# Side-chain recognition between a minibinder and an archaeal DtxR-family regulator

The target is an archaeal Mn-dependent transcriptional regulator of the DtxR family.

Target sequence: MDVTETEARYLKIIYRKKHEEGREVNTTGLADSLDVSPGTVTETLQKLDKKDYLNYEPYHGVKLTKIGKEKSKKLLRKHRILETFLVGLLDYKEVEACQEACTLDYHISENVINSICSLLGHPEKCPCGKYIFKNPKKS

Starting minibinder: NYKLPIRYNEETIAELRKILALIQKKMVEVRIEGGDSLSAEEAYKALEKISKRLEKKIEELRKN

The two are predicted to dock like this:
């Protein structure tokens, strides 16, 4: 099952906090980060749990499954390639590029992303210094 | 600072035109798939802004 745009935002935030920043992820922190109610966070986490992207237990936090980690990395790859394109080619400021990439990454196809990645010379890092995950099966 | 090859390379301009066409196609798809939603409208406007900046960049590269 694929994720909604909202669910994709959750996966990206959870991956960044847990696997890049080494931080705990709980419903309060997600509610603050996403500017939504705790009830909305719980509902979204339950949907992602049902889709097998993560395991959510009330009061014990959130843990991505293997499939959840892989999906999160693909979403972050799209985001970071877009940021690199916007800053590097189209003269966006970093903050602006981050905001636009958040709006667009869910909506942009892998085909478009891969074309941009090739044009940019397969960059290894975005302007913010984060790694751009590789696409091992695609160009 | 990210650097892009600056030369007037016809292959580079052709690739940018392909990316532009893909973005313009996605603008149409976002409206069809998202209907009247605020998320779809925001995505469309973001793609439109990128499309316009990309068109301008292609023109600048062609003229240099």
């Amino acid at each position: 099952m694929d994720v909604t745009e909202t669910e994709a935002r959750y996966l990206k935030i959870i991956y960044r906090k847990k696997h890049e920043e080494g931080r705990e992820v709980n419903t309060t922190g997600l509610a603050d980060s996403l500017d939504v109610s705790p009830g909305t966070v719980t509902e979204t986490l339950q949907k992602l749990d049902k889709k097998d992207y993560l395991n959510y237990e009330p009061y014990h936090g959130v843990k991505l499954t293997k499939i959840g980690k892989e999906k999160s990395k693909k979403l972050l790859r799209k985001h970071r390639i877009l940021e690199t394109f916007l800053v590097g080619l189209l003269d966006y400021k970093e903050v602006e590029a981050c905001q636009e990439a958040c709006t667009l990454d869910y909506h942009i196809s892998e085909n478009v992303i891969n074309s941009i990645c090739s044009l940019l010379g397969h960059p290894e890092k975005c302007p913010c210094g984060k790694y751009i995950f590789k696409n091992p099966k695609k160009s | 600072n990210y650097k892009l090859p600056i030369r007037y390379n016809e292959e580079t301009i052709a690739e940018l035109r392909k990316i532009l066409a893909l973005i313009q196609k996605k603008m149409v798809e976002v409206r069809i798939e998202g209907g009247d939603s605020l998320s779809a409208e925001e995505a469309y406007k973001a793609l439109e802004k990128i499309s316009k900046r990309l068109e301008k960049k292609i023109e600048e590269l062609r003229k240099n």

All structures and effects on binding described here are computed predictions, not measurements.

## Ala43→Ser + Lys49→Arg + Lys57→Gln

If these edits enter the binder's second helix, the predicted verdict is weaker binding than for the starting design, which remains the current lead. Ser43 adds a hydrogen bond to target His107, and Arg49 trades target Tyr92 and Glu96 for a salt bridge with Glu100. Gln57 largely gives up the lysine's contact with target Leu89. No single edit can be blamed.

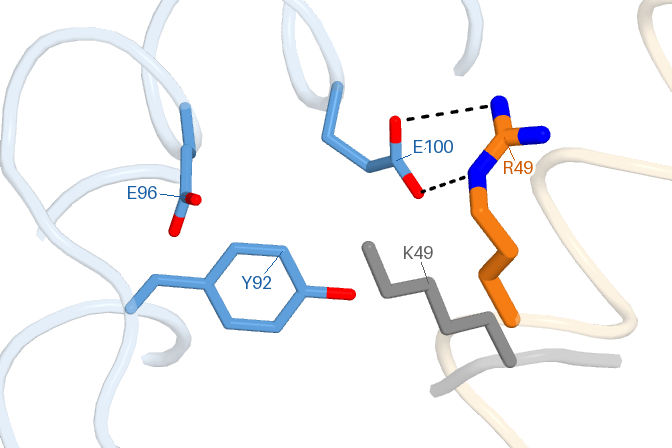
Lys49→Arg near target Tyr92, Glu96 and Glu100, with the old side chain gray, the new one orange and target residues blue. Each close-up shows one of several predicted models, with close polar atoms joined by dashes; the text follows the consensus of the predictions, so the two can differ.

## Tyr2→His + Lys49→Phe + Arg53→His

Predicted affinity after these edits stands far below that of the current lead. No reliable pose emerges, so new contacts cannot be read. Previously, binder Tyr2 lay against target Pro127, while Lys49 and Arg53 both paired with target Glu96. Removing two positive charges from beside that carboxylate is one plausible cause.

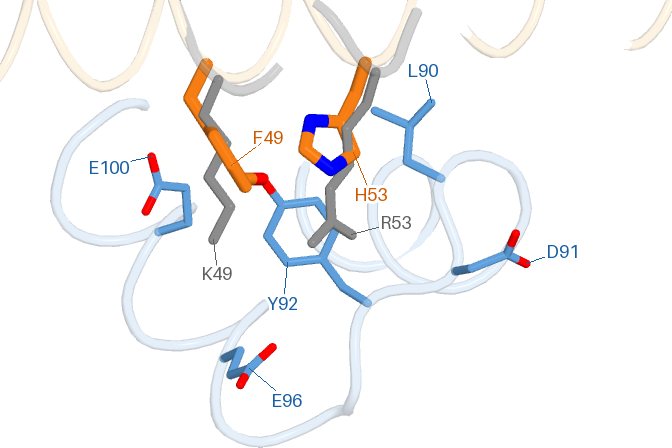
Arg53→His and Lys49→Phe near target Leu90, Tyr92, Glu96 and Glu100.

## Leu22→Met

Compared with the current lead, the binder carrying Leu22→Met shows essentially no change in computed affinity. Methionine, in the first helix, preserves leucine's hydrophobic contact with target Val112 and also reaches Asn111, while binder Arg53 loses its packing against target Leu90. The edit is not kept.

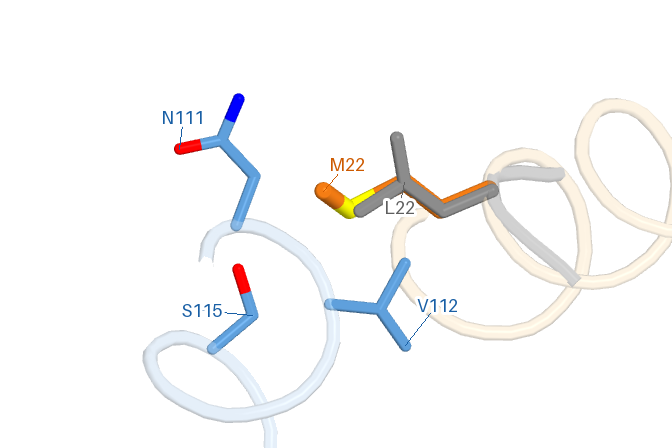
Leu22→Met near target Asn111, Val112 and Ser115.

## Lys57→Leu

The Lys57→Leu variant is predicted to bind less avidly than the current lead. Contact shifts from target Leu89 to Leu90, and binder Arg53 gains a hydrogen bond to the backbone of target Asp91. These contacts do not explain the loss, though the site may prefer a long, charged side chain.

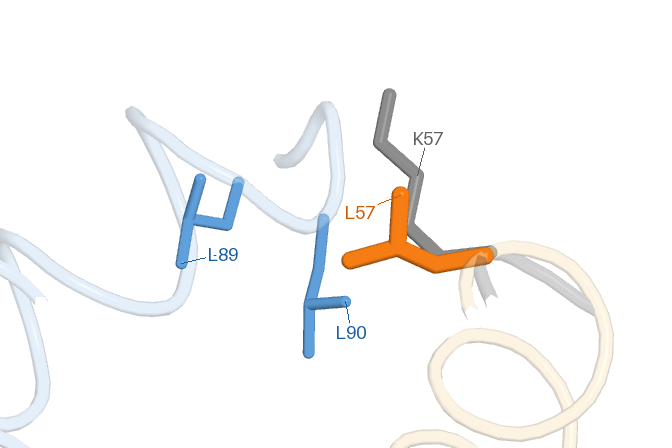
Lys57→Leu near target Leu89 and Leu90.

## Glu15→Val + Leu22→His

If this pair enters the first helix, the computed verdict for binding is impairment. Val15 rests on target Leu119, which glutamate only grazed, and His22 adds target Ile108 to the Val112 contact. However, binder Leu16 and Ile19 both leave Leu119, for target Phe85 and Val112 respectively. The new contacts apparently cost better ones.

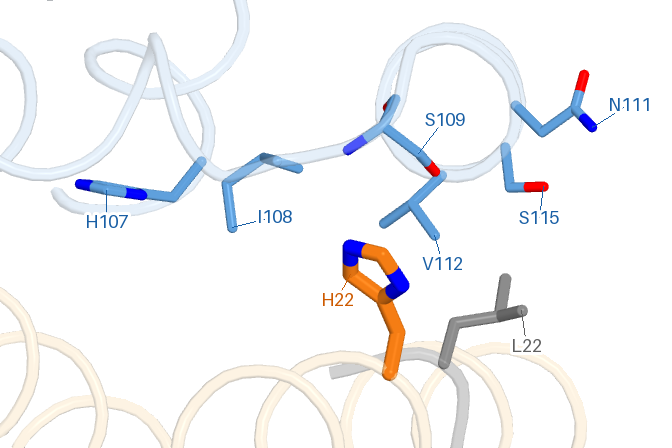
Leu22→His near target His107, Ile108 and Val112.

## Lys26→Ala + Ile50→Thr

Modelled affinity after these edits stands about level with that of the current lead, which is retained. Ala26 cannot make lysine's hydrogen bond to the backbone of target His107. Thr50, in the second helix, exchanges packing against target Leu86 and Leu104 for a hydrogen bond to Tyr92. New contacts, including binder Ala46 with target Thr103, may offset the losses.

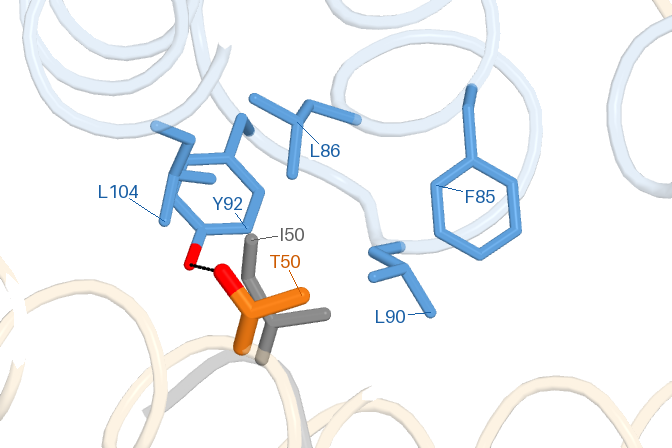
Ile50→Thr near target Leu86, Tyr92 and Leu104.

## Val30→Leu + Ala43→Asp

Against the current lead, the binder carrying this pair shows a large predicted loss of affinity. Leu30 finds no stable contact, where valine only brushed target His107. Asp43 replaces a methyl group resting on His107 with a negative charge near target Glu5. Repulsion is a likely contributor, although the edits are not separated.

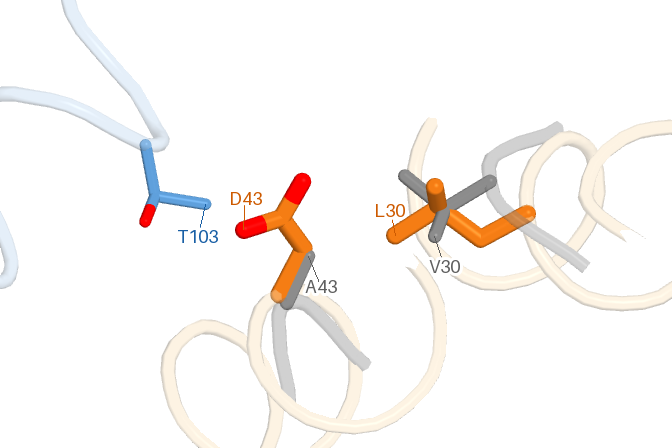
Ala43→Asp and Val30→Leu with target Thr103, the old binder laid onto the new pose.

## Tyr8→Phe + Glu15→Gln + Glu42→Lys

This variant is expected to bind more avidly than the current lead, and takes its place. In the binder's N-terminal loop, Phe8 settles against target Leu89, where tyrosine had no steady partner. Gln15 now packs against target Leu119, while position 42 still only skims Thr103. Binder Tyr2 and Ile6 also gain target Cys126 and Leu120, respectively. Shedding a hydroxyl and a charge may ease contact with the leucines, but the credit belongs to the set.

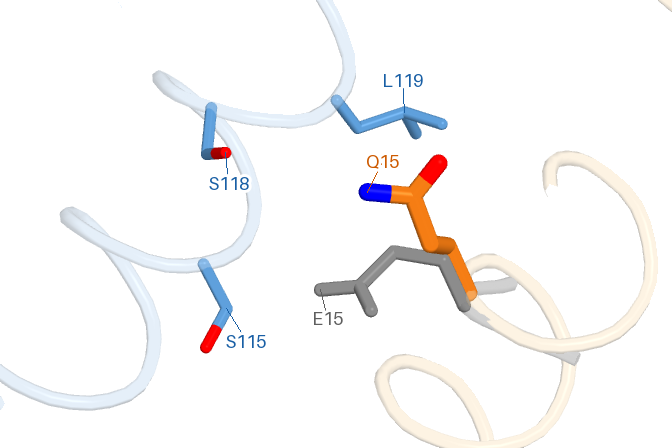
Glu15→Gln near target Ser115, Ser118 and Leu119.

## Tyr2→Phe + Arg53→Tyr

If these edits are introduced, binding is predicted to weaken. Phe2 stays against target Thr84 and Pro127 but lacks tyrosine's hydrogen bond to the Lys125 backbone. Tyr53 still covers target Leu90 and Tyr92, yet loses arginine's hydrogen bond to the Leu90 backbone and its salt bridge with Glu96. Either polar loss could matter.

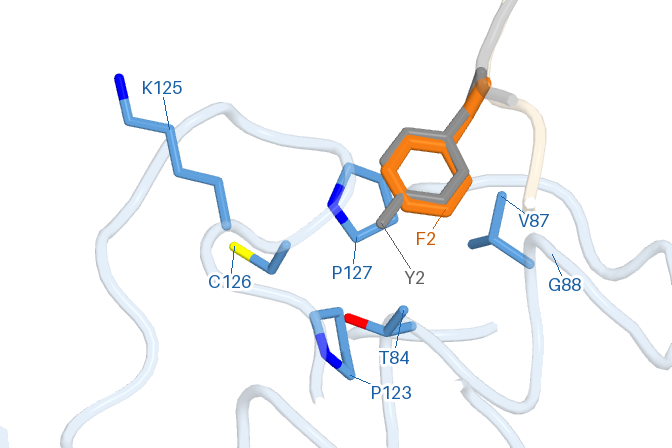
Tyr2→Phe near target Thr84, Lys125 and Pro127.

## Ala43→Asn

Computed affinity after Ala43→Asn stands below that of the current lead. Asparagine hydrogen-bonds to target His107 in place of alanine's packing, but binder Ser39 loses its hydrogen bonds to target Glu5 and His107. Serine and aspartate at position 43 also appear in weaker variants, suggesting a preference for a small, nonpolar side chain.

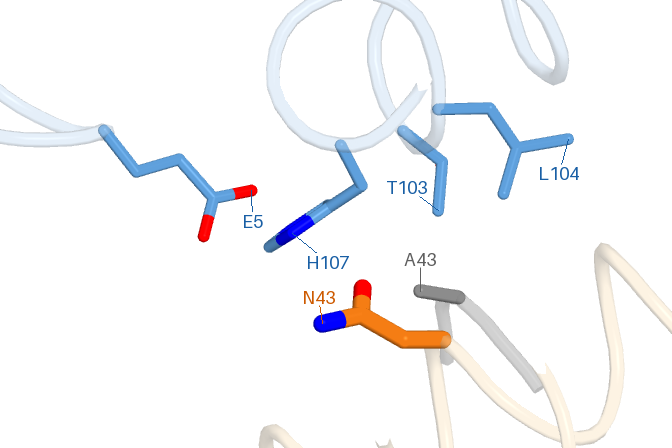
Ala43→Asn near target Glu5, Leu104 and His107.

## Lys49→Arg

Compared with the current lead, the binder carrying Lys49→Arg shows a gain in predicted affinity, and the edit is carried forward. Position 49 leaves target Tyr92 and Glu96 to pair with Glu100, which the longer arginine may reach more easily. Binder Arg53 also releases Glu96 and gains a hydrogen bond to the backbone of target Asp91. The earlier setback with Arg49 therefore probably reflects its companion edits or the different background.

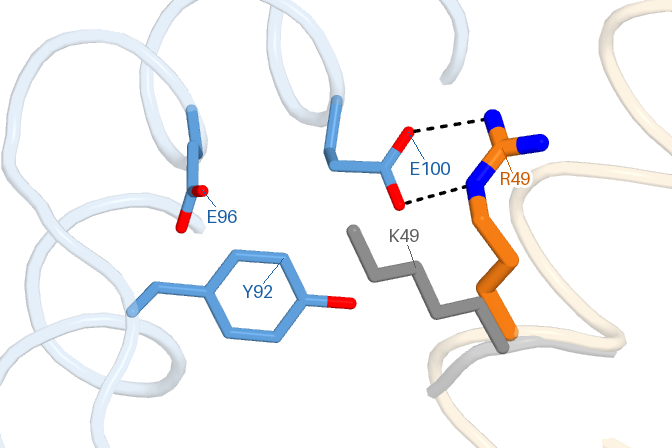
Lys49→Arg near target Tyr92, Glu96 and Glu100.

## Lys25→Gly + Ile50→Val

This variant is modelled to bind about as well as the current lead and is set aside. Position 25 has no steady target contact before or after. Val50 keeps isoleucine's contact with target Leu86, and binder Leu47 and Leu54 pick up target Ile108 and Leu90, perhaps compensating for the missing carbon.

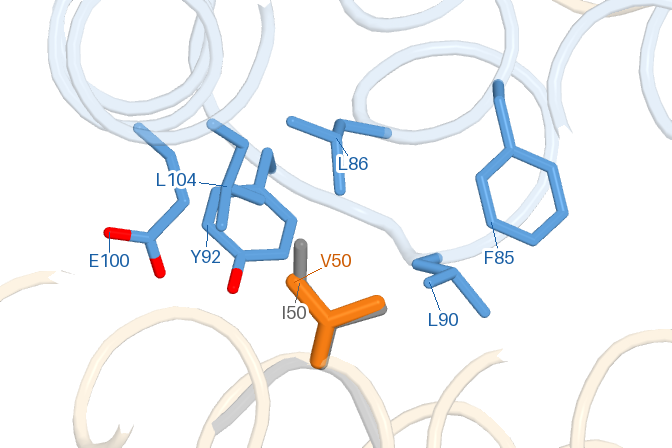
Ile50→Val near target Phe85, Leu86 and Leu104.

## Thr12→Gln + Glu29→Arg + Ile50→Val

If these edits are made, the predicted verdict is little change, so the current lead stays. Val50 again meets target Leu86, and position 29 remains without a steady partner. Gln12 reaches target Leu119 better than threonine does, but binder Ile19 loses that same leucine, possibly an even exchange.

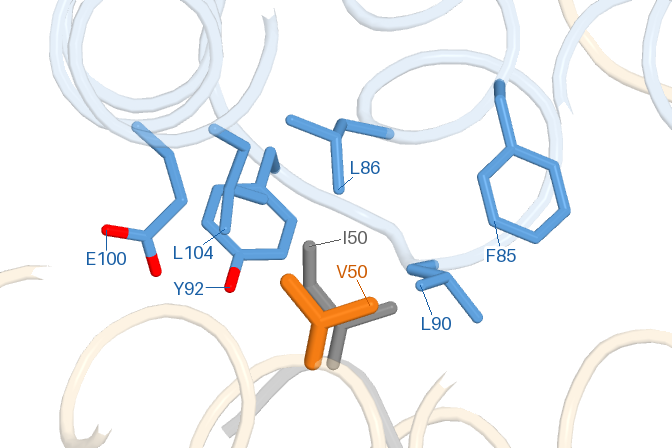
Ile50→Val near target Leu86, Leu90 and Tyr92.

## Arg53→Tyr

Expected affinity after Arg53→Tyr alone stands below that of the current lead. The ring preserves packing against target Leu90 and Tyr92, but the hydrogen bonds to the Leu90 and Asp91 backbone disappear. Since the current lead already lacks the salt bridge to target Glu96, those backbone bonds are the likelier source of arginine's advantage.

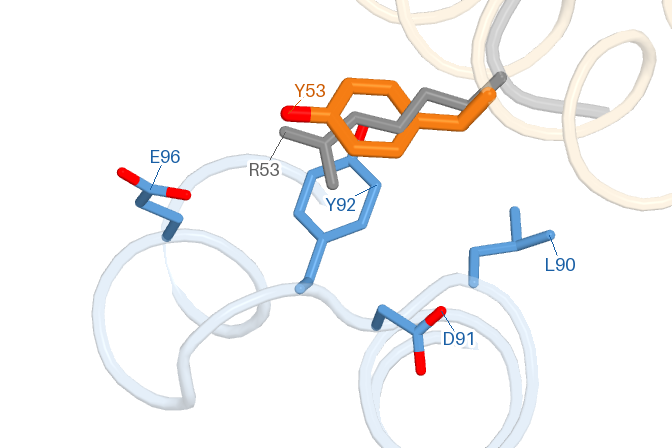
Arg53→Tyr near target Leu90, Asp91 and Tyr92.

## Lys57→Arg

Relative to the current lead, the binder carrying Lys57→Arg shows no clear change in predicted affinity, and lysine stays. Arginine keeps the contact with target Leu90 and adds a hydrogen bond to the Leu89 backbone. That bond may do little more than replace one to water.

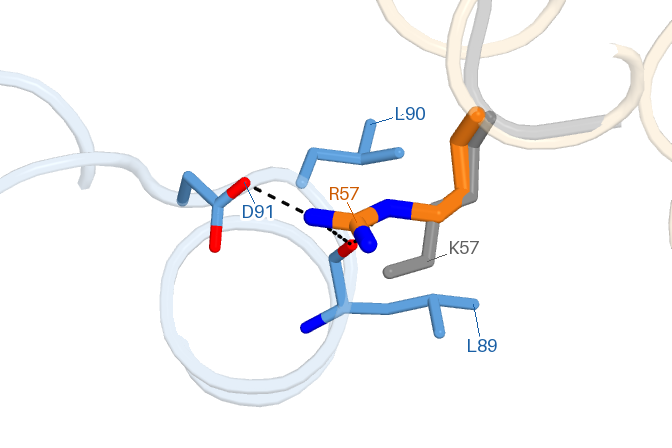
Lys57→Arg near target Leu89, Leu90 and Asp91.

## Leu4→Tyr + Lys26→Thr

This variant is predicted to bind more avidly than the current lead, and both edits are kept. Loop position 4 leaves target Gly88, Leu89 and Leu120 for Pro123, while binder Ile6 takes up contact with Leu89. Thr26 gives up lysine's contacts with target His107 and only grazes Val112. Aromatic rings pair well with proline, which may explain the gain, though neither edit is tested alone.

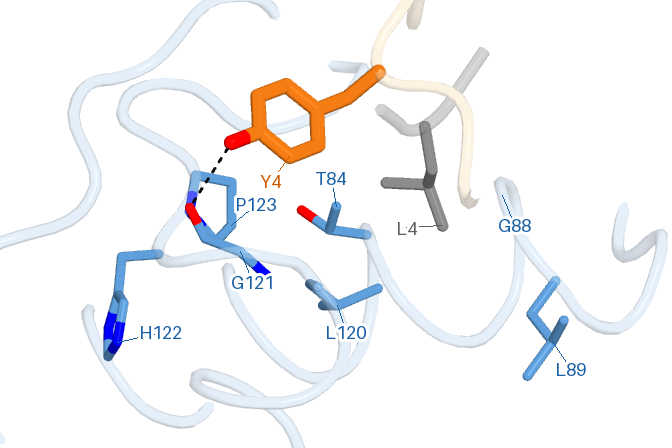
Leu4→Tyr near target Gly88, Leu89, Leu120 and Pro123.

## Leu16→Met + Glu48→Asp + Lys57→Arg

If these conservative edits are introduced, computed binding is about unchanged, and none is adopted. Met16 rests on target Leu119 as leucine does, and position 48 still has no steady contact. Arg57 again adds its hydrogen bond to the backbone of target Leu89, with no evident benefit.

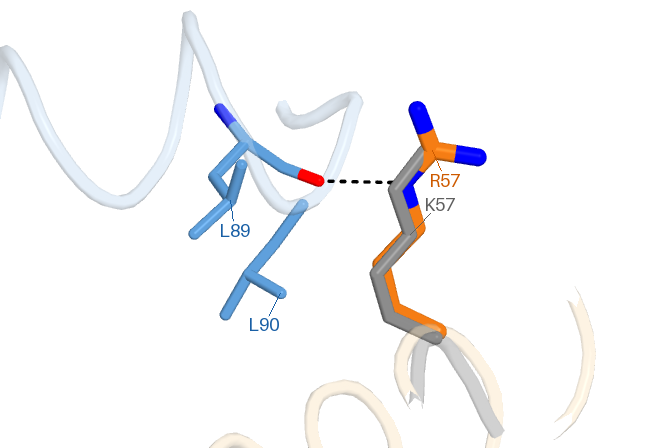
Lys57→Arg near target Leu89 and Leu90.

## What the target asks of a binder

The best design carries Leu4→Tyr + Tyr8→Phe + Glu15→Gln + Lys26→Thr + Glu42→Lys + Lys49→Arg. It is predicted to bind far better than the start, with a confidently modelled interface.

Final minibinder: NYKYPIRFNEETIAQLRKILALIQKTMVEVRIEGGDSLSAEKAYKALERISKRLEKKIEELRKN

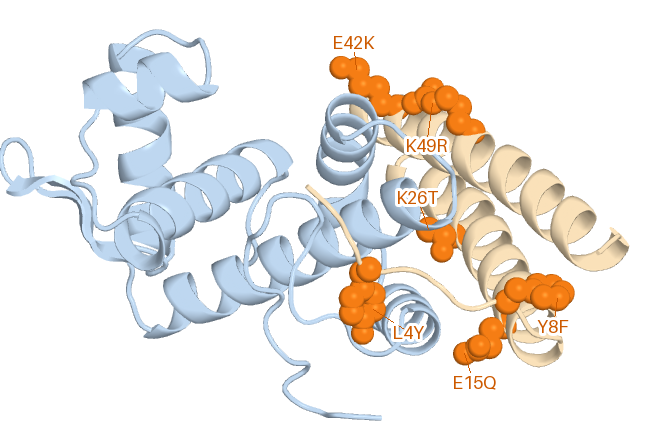
The final complex, with the target pale blue, the binder pale orange and side chains that differ from the start as orange spheres.

The predictions favor a broad hydrophobic face. On the binder's first helix, Leu16, Ile19 and Leu22, joined by neutral Gln15, cover target Val112, Ser115, Ile116 and Leu119. On the second, Ala46, Leu47, Ile50 and Leu54 cover target Phe85, Leu86, Leu90 and Leu104. Methionine at 16 or 22 and valine at 50 appear tolerated. In the binder's loop, Tyr2 and Tyr4 meet target Pro127 and Pro123, and Ile6 meets Leu89.

The favored polar anchors are binder Arg49 for target Glu100, Arg53 for the backbone around target Leu90, and Ser39 for target Glu5 and His107. Binder position 57 suits lysine or arginine, and position 43 suits alanine.

The predictions argue against tyrosine at binder position 53, leucine at 57 and larger polar residues at 43, especially an acid near target Glu5. They also caution against adding a contact that displaces those of its neighbors.